The target is a methylated-DNA-[protein]-cysteine S-methyltransferase DNA binding domain-containing protein.

Target sequence: MKPFTERAVNIIADIPQGKVMTYGQIAELAGSPRAARQVVRILHSMSEKYKLPWHRVLNSKGEIGFRDEEQMMGQRLSLEAEGVHFIGNNRIELGKYQHHPESEWNTHTEVSIKQTENEGK

Starting minibinder sequence: MSEEYYLFAVKPRKSPDEPLIVYVFRGSKEELERAKRLAERHGMNIAAFSKSYEKMKRVAERHGFEVVEIPLEELQ

Predicted starting complex, target first:
């Protein structure tokens, strides 16, 4: 498996239930920001073998991709089952549901600081 | 003789404990356009509007949904 493909597969596999990512976001995190179409090809060829949550991957507008009616319904139903709310036929509010794995390690340093004291004396 | 259509709708789940159900309404195109508005008022999201009942039922079942057909009259 190519290094880009392996990284993309791992990123996709780790998308939490009820969260989504975009093709371009995955491509950037996998090391090739211009390779969003390669992420689409990876999802097509490897989702069944690796049981990838392909339904959690959308375009940059937060839309279900250009698929036939059967595939669009399947993706929508999977996201609805996970509590993702749609705005119309095929779009979600990315700001609400987008997963940002890079932000977790970026915020690690800030979270370690504790200063909240209850009024306990 | 009107052609038969199928409206597939889901009610968003509030918790993982709720069952995965797709409700299906059968009727003419005109009847189902009205039913769409009624279903939306009852908090349902329209997932598909199709003539292909068996194909779409298989899609729902593959994704873990039970398919429940409801008579249009029960939408009031």
């Amino acid at each position: 498996m190519k290094p880009f493909t392996e990284r993309a597969v791992n990123i996709i596999a780790d998308i939490p239930q009820g969260k989504v990512m975009t093709y371009g976001q995955i491509a950037e995190l996998a090391g090739s920001p211009r390779a969003a179409r390669q992420v689409v090809r990876i999802l097509h060829s490897m989702s069944e073998k690796y049981k990838l949550p392909w339904h959690r991957v959308l375009n940059s507008k937060g839309e279900i991709g250009f698929r036939d009616e059967e595939q669009m319904m399947g993706q929508r139903l999977s996201l609805e089952a996970e509590g993702v709310h749609f705005i119309g036929n095929n779009r979600i509010e990315l700001g609400k549901y987008q997963h940002h794995p890079e932000s977790e390690w970026n915020t690690h340093t800030e979270v370690s600081i504790k200063q909240t004291e209850n009024e306990g004396k | 003789m009107s052609e038969e259509y199928y409206l597939f709708a889901v009610k968003p789940r509030k918790s993982p404990d709720e069952p995965l159900i797709v409700y299906v309404f059968r009727g003419s195109k005109e009847e189902l356009e009205r039913a769409k508005r009624l279903a939306e008022r009852h908090g349902m999201n329209i997932a598909a509007f199709s003539k292909s009942y068996e194909k779409m039922k298989r899609v729902a079942e593959r994704h873990g949904f039970e398919v429940v057909e409801i008579p249009l009259e029960e939408l009031q």

All structures and binding outcomes described here are computed predictions, not measurements.

Mutant 1, A48Y/V59R, is predicted to bind more weakly than the starting sequence, which remains the working design. The binder's Ala48, on strand 3, rests against target Met73, while its Val59, on helix 2, touches target Glu70 and Met73. The mutant cannot be placed reliably on the target. Both replacements are much larger and may crowd the methionine, but their effects cannot be separated here.

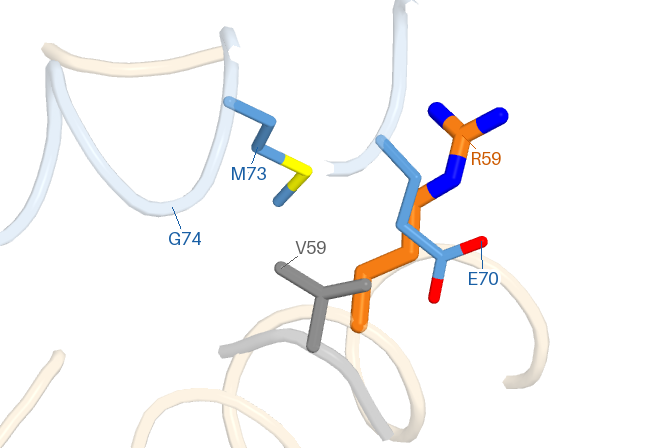
V59R is shown with the old side chain in gray, the new one in orange, and target Glu70, Met73 and Gly74 in blue. Each close-up shows one of several predicted models, with close polar atoms joined by dashes; the text counts only contacts that most of the models share.

Mutant 2, A48Y/M56H, is predicted to bind about as tightly as the working design and is not kept. The binder's Tyr48 reaches further than alanine, touching target Met73 and Leu77 and hydrogen bonding to the Met73 backbone. On helix 2, however, His56 touches only Met73, where methionine also reached target Glu69 and Glu70. Contacts come and go elsewhere too, so gains and losses may cancel. Tyrosine evidently can fit at position 48, at least alongside His56.

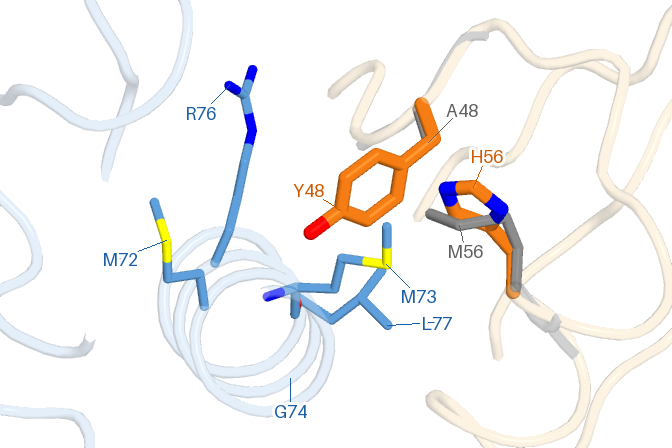
A48Y/M56H is shown near target Met73, Arg76 and Leu77, with the old binder laid onto the new pose.

With F8R/V10F/A60G/F65L, mutant 3 is predicted to bind more weakly. In the working design, Phe8 and Val10 on strand 1 meet target Met73 and Glu80, respectively, and the binder's loop residue Phe65 covers target Leu77 and Ala81. Ala60 on helix 2 only grazes the target. No dependable pose emerges. A charge beside the methionine, reshaped nonpolar contacts or a helix-loosening glycine could each contribute.

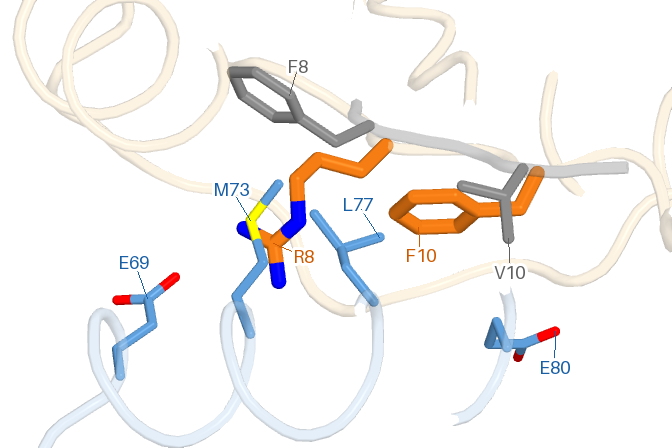
V10F and F8R appear near target Met73, Leu77 and Glu80, with the mutant laid onto the earlier pose.

Mutant 4 carries V10R/P12K/V22A/K55Q and is predicted to bind far more weakly. Three of the replaced binder residues touch the target: Val10 at Glu80, Val22 on strand 2 at Leu77, and Lys55 on helix 2 at Glu70. The binder's Pro12, in a loop, has no consistent partner. The new contacts are uncertain, but losing two strand-favoring valines and a rigid proline may unsettle the binder's own surface.

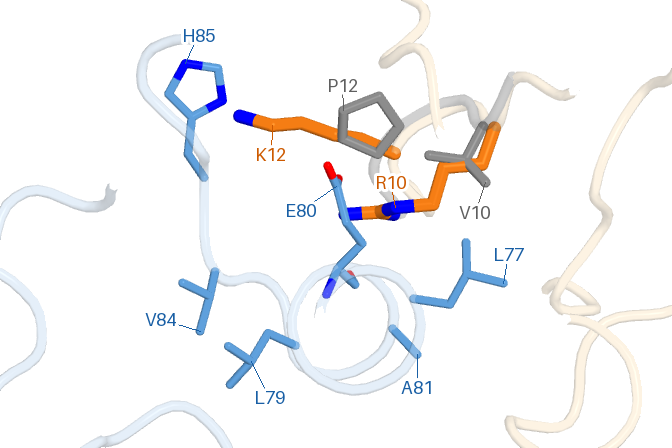
V10R and P12K appear near target Glu80, Ala81 and His85, with the mutant laid onto the earlier pose.

Mutant 5, the single mutation A47S, is predicted to bind more tightly and becomes the working design. Ala47 on strand 3 lies against target Leu77, whereas serine hydrogen bonds to target Glu80. The likely benefit is a hydroxyl that can donate to the carboxylate while adding very little bulk. Nearby, the binder's Val10 gains contact with target Ala81, its Pro12 meets target Gly83, and its Arg13 forms a hydrogen bond with Ala81, backbone to backbone. Some contacts disappear, including a hydrogen bond from binder Asn45 to Glu80.

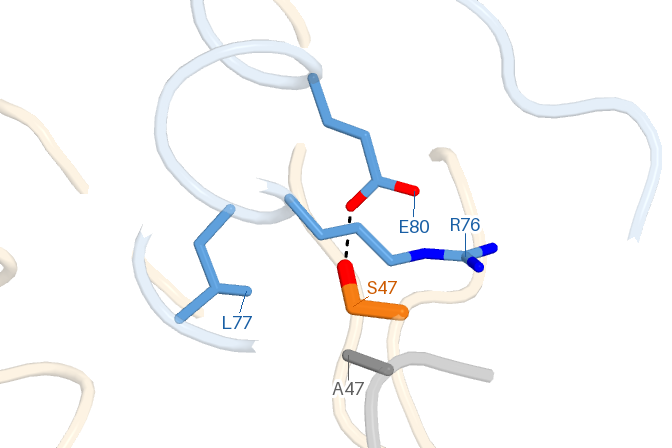
A47S is shown beside target Arg76, Leu77 and Glu80.

A48P/K55L, mutant 6, is predicted to bind more weakly than this new working design. The binder's Lys55 now forms a salt bridge with target Glu69; leucine keeps the contact with target Glu70 but cannot pair with a charge. Binder Pro48 touches target Arg76, yet proline lacks a backbone NH and usually suits a strand poorly. Either mutation could account for the decline.

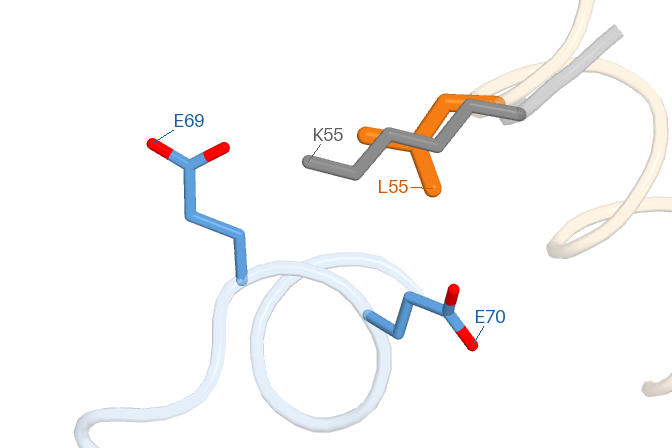
K55L is shown beside target Glu69 and Glu70.

Mutant 7, R13I/K55E/V59M/F65W, is predicted to bind much more weakly. It has no trustworthy pose, so only the old contacts offer clues. K55E puts a negative charge where lysine pairs with target Glu69, which should be repulsive. Tryptophan may be too large for the place binder Phe65 fills against target Leu77, Ser78 and Ala81. The other two mutations also alter contacting residues and may share the blame.

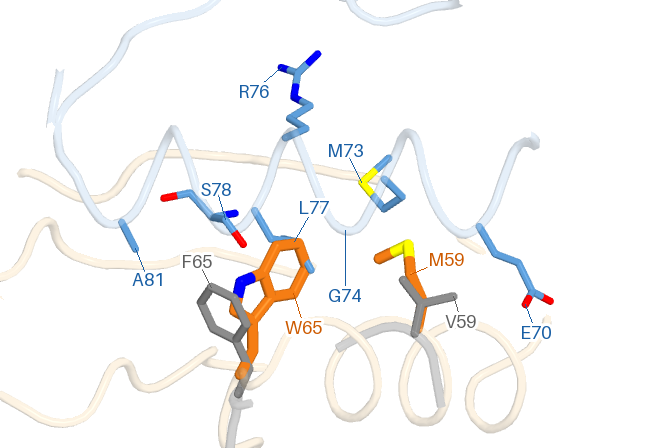
F65W and V59M appear near target Glu70, Met73, Leu77 and Ala81, with the mutant laid onto the earlier pose.

With H63R alone, mutant 8 is predicted to bind more weakly. His63, on the binder's helix 2, sits against target Trp54 and Gly74. Arginine keeps both contacts and adds hydrogen bonds to the backbone of target Gln71 and Gly74, while binder Val22 loses touch with target Leu77. Extra hydrogen bonds need not help: they may fail to repay the cost of holding a flexible, charged side chain partly away from water.

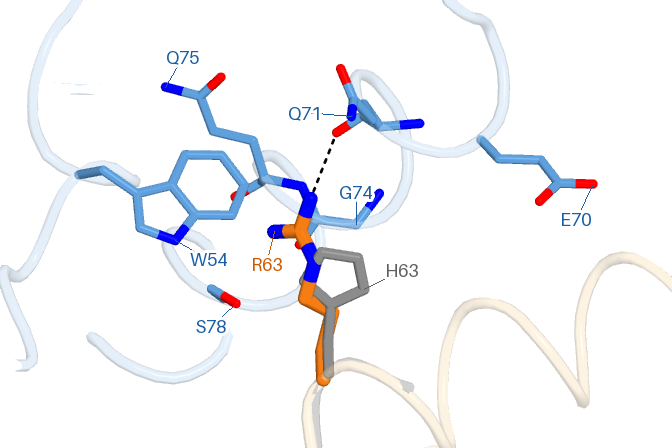
H63R is shown among target Trp54, Gln71 and Gly74.

Mutant 9 introduces S47E and is predicted to bind far more weakly. The binder's Ser47 hydrogen bonds to target Glu80, and with glutamate there, no convincing complex is found. A longer, negatively charged side chain probably both crowds the site and repels the carboxylate that serine satisfies.

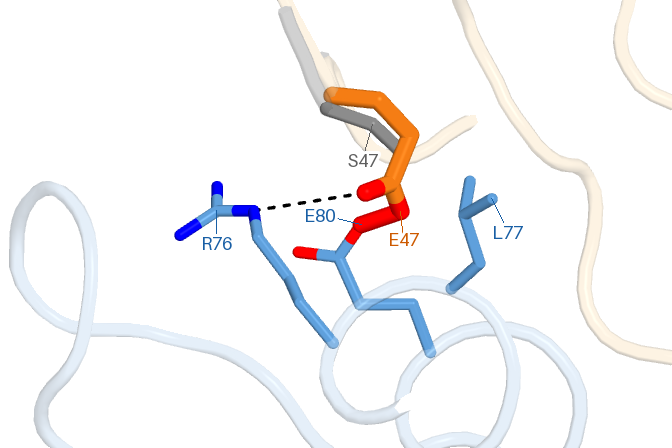
S47E is shown beside target Arg76, Leu77 and Glu80.

The pair L20M/F65L, mutant 10, is also predicted to bind far more weakly. Both positions lie in binder loops: Leu20 just brushes target Ala81, while Phe65 spreads across target Leu77, Ser78 and Ala81. The mutant's placement is unresolved. Leucine may cover that stretch of helix less well than a flat ring, although L20M could matter too.

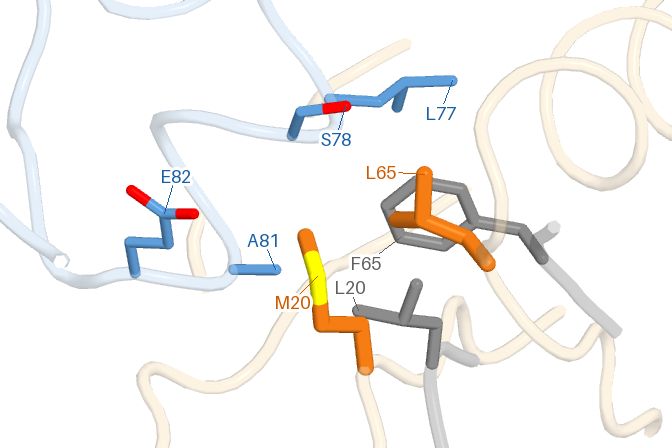
F65L and L20M are shown near target Leu77, Ser78, Ala81 and Glu82.

Mutant 11, P12T/F65L, is predicted to bind much more weakly. It replaces the binder's Pro12, which touches target Gly83, along with the same phenylalanine, and again yields no reliable pose. Threonine may loosen the loop, but a second loss with a different partner mutation raises suspicion of F65L.

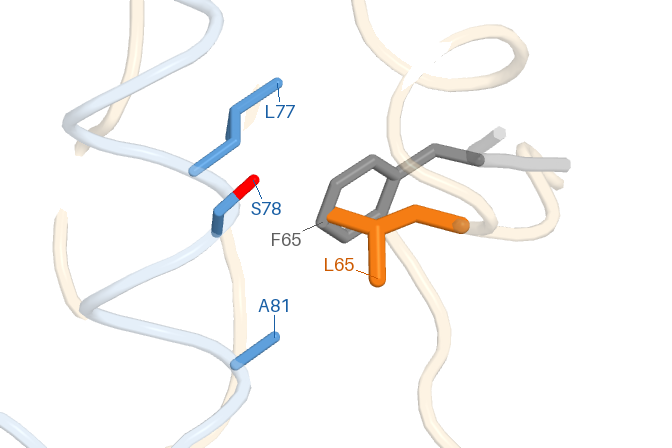
F65L is shown against target Leu77, Ser78 and Ala81.

Carrying K55N/F65R, mutant 12 is predicted to bind more weakly. The binder shifts, and its Arg65 touches target Leu77, hydrogen bonds to that residue's backbone and forms a salt bridge with target Glu80. In exchange, the ring's contacts with target Ser78 and Ala81 vanish, as does the salt bridge from binder position 55 to target Glu69. Binder Val10, Pro12 and Arg13 also lose contacts around target Ala81 and Gly83. New contacts near target Glu69 and Met73 apparently do not compensate.

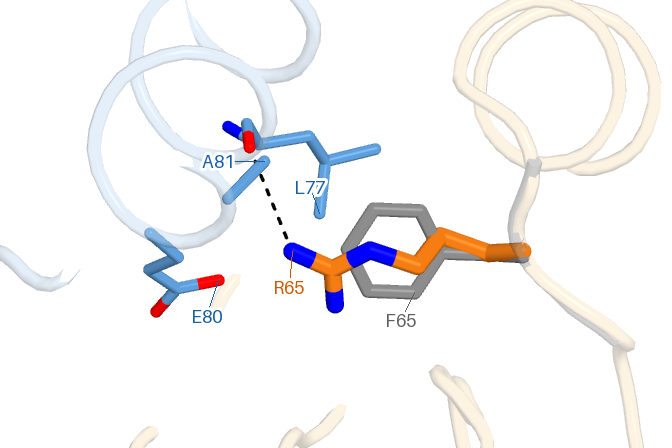
F65R is shown near target Leu77, Glu80 and Ala81, with the old binder laid onto the new pose.

Mutant 13, A48V/F65L, is predicted to bind far more weakly. The binder's Ala48 only skims target Met73, so Phe65 has more contact to lose, though the mutant's own contacts cannot be established. Every mutant with F65L so far is predicted to bind more weakly. This suggests that being nonpolar is not enough at position 65, although none tests the mutation alone.

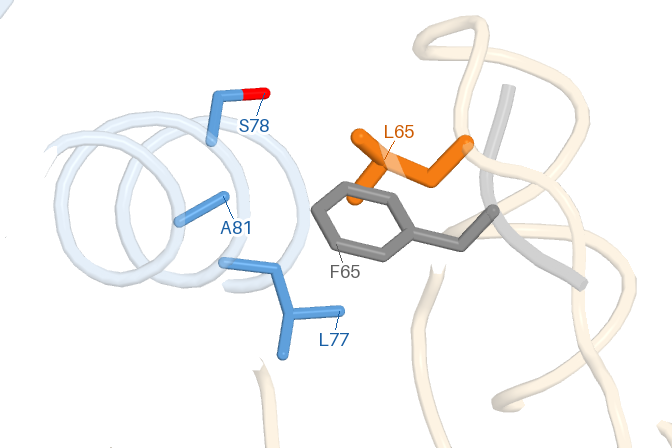
F65L is drawn with target Leu77, Ser78 and Ala81.

Mutant 14 combines S47A/V59Q/H63F/F65D and is predicted to bind much more weakly. It removes the hydroxyl that bonds to target Glu80 and puts an acid where a ring covers target Leu77. On helix 2, it makes the residue facing target Met73 polar and the one facing target Trp54 more hydrophobic. Without a credible pose, and with several plausible causes, the result says little about any one mutation.

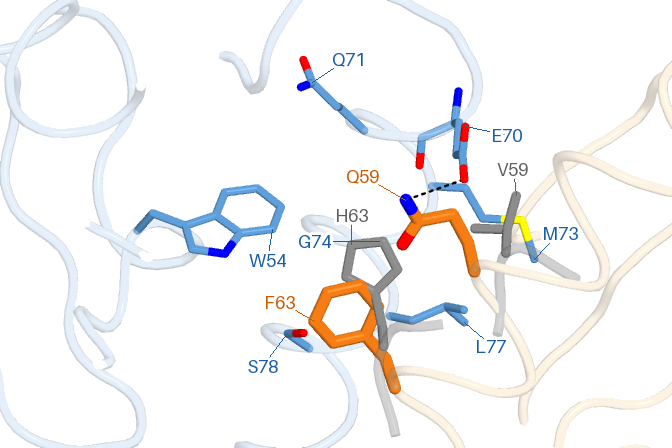
H63F and V59Q are shown near target Trp54, Glu70, Met73 and Gly74.

Mutant 15 combines R13Q/V59I/H63F/I70V and is predicted to bind more tightly, so all four mutations join A47S in the working design. The binder's Phe63 keeps histidine's contacts with target Trp54 and Gly74 and extends to Glu70 and Gln71. A nonpolar ring plausibly suits the space beside a tryptophan and above a glycine, which has no side chain. Binder Ile59 retains valine's contacts with target Glu70 and Met73.

In the binder's loop, Gln13 preserves the backbone bond to target Ala81 and adds a hydrogen bond to target Gln17, which binder Pro16 now touches too. Binder position 70 has no consistent contact before or after. No single mutation can take the credit, but H63F also occurs in mutant 14, showing that a poor combination need not rule out all its parts.

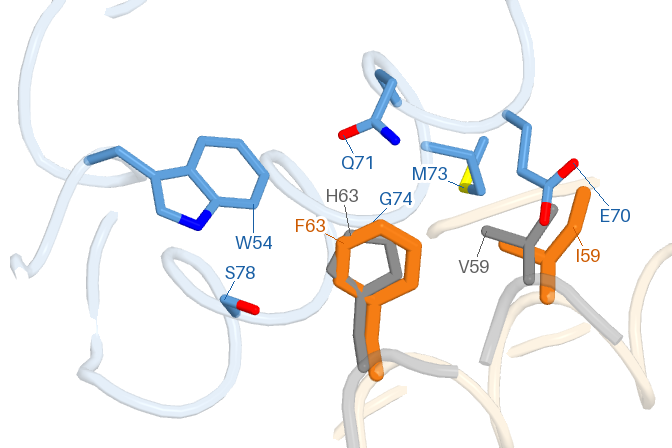
H63F and V59I are shown near target Trp54, Glu70, Gln71, Met73 and Gly74.

With L20F/A60E, mutant 16 is predicted to bind far more weakly than the updated working design. The binder's Leu20 and Ala60 make only glancing contact with target Ala81 and Leu77, respectively, and the mutant finds no well-defined position. Light contact does not guarantee spare room. Phenylalanine may crowd the loop, and glutamate may bring a charge into nonpolar surroundings.

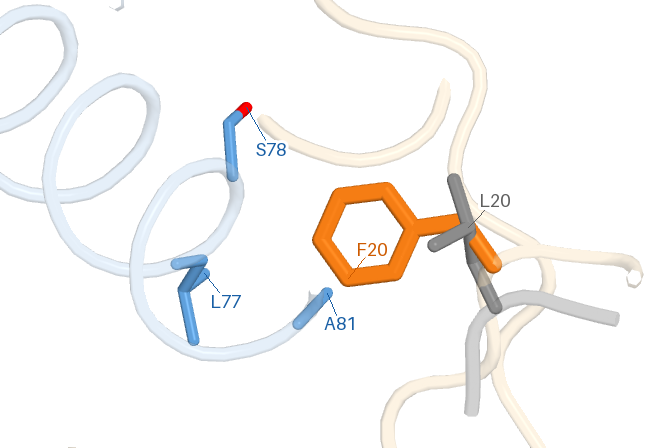
L20F is shown near target Leu77, Ser78 and Ala81.

Mutant 17, P12L/Q13L/S47V/K55E, is predicted to bind much more weakly. The binder's Val47 touches target Leu77 and Glu80 but cannot make serine's side-chain hydrogen bond, and neighboring Ile46 loses its backbone bond to target Arg76. Binder Glu55 gives up the salt bridge with target Glu69. In the binder's loop, Leu12 only grazes the surface, while Leu13 still engages target Gln17 and Ala81. The lost polar pairings are a likely cause, though none is isolated.

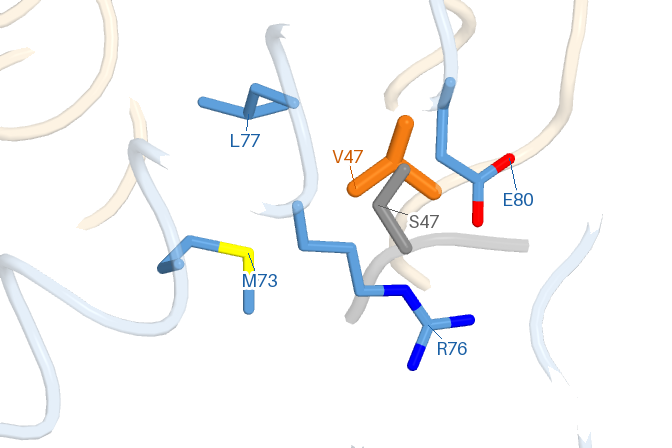
S47V is shown among target Met73, Arg76, Leu77 and Glu80.

Mutant 18, M44L/F49I, is predicted to bind more tightly and becomes the working design. Neither binder position, 44 in a loop or 49 on strand 3, makes lasting contact with the target before or after. Elsewhere, binder Val10 gains contact with target Leu77, while binder Pro12 and Val22 lose theirs with target Gly83 and Leu77. These contacts do not explain the gain; a change in the binder's internal packing is one possibility.

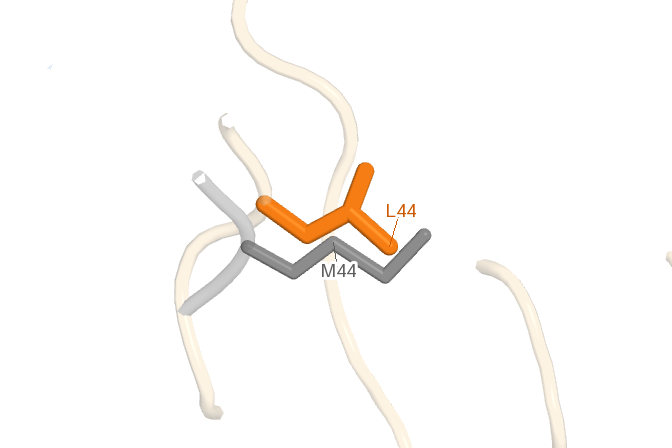
M44L is shown with no target residue close enough to be drawn.

Mutant 18 is the best design overall. It carries R13Q/M44L/A47S/F49I/V59I/H63F/I70V, has a confidently modelled interface, and is predicted to bind far more tightly than the starting minibinder.

Final sequence: MSEEYYLFAVKPQKSPDEPLIVYVFRGSKEELERAKRLAERHGLNISAISKSYEKMKRIAERFGFEVVEVPLEELQ

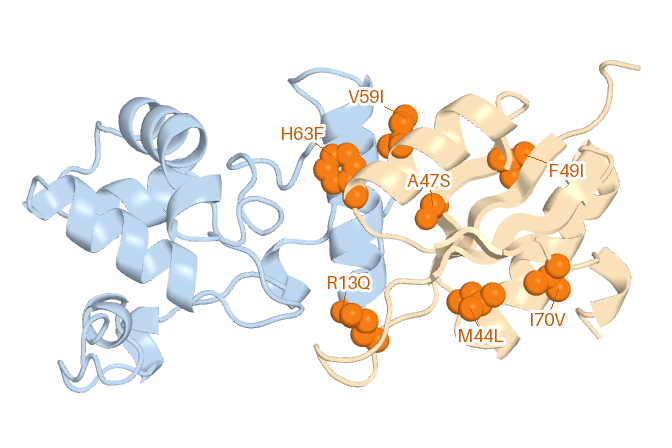
The whole final complex is shown with the target in pale blue, the binder in pale orange, and side chains that differ from the start as orange spheres.

The predictions favor a binder that covers the target's helical surface from Glu69 to Ala81 with well-fitted nonpolar side chains. The binder's Met56 and Ile59 lie on target Met73, and its Val10 and Phe65 on target Leu77 and Ala81. Phenylalanine is the preferred residue at position 65, although its replacements all come with other mutations. At position 63, beside target Trp54 and Gly74, a ring is favored over arginine.

Around this core, the predictions favor polar partners for the target's acids. The clearest case is a small hydrogen bond donor, serine, at binder position 47 facing target Glu80. In the best design, binder Lys55 pairs with target Glu69, and binder Arg58 and Arg62 with target Glu70. The backbone of strand 3 bonds to target Arg76, binder Asn45 to target Glu80 and His85, and binder Gln13 to target Gln17 and Ala81.

The predictions argue directly against glutamate at binder position 47 and arginine at 63. With less certainty, since the evidence comes from combined mutations, they discourage replacing the binder's Phe65, removing or reversing the charge of its Lys55, and adding bulk or charge at positions 20 and 60.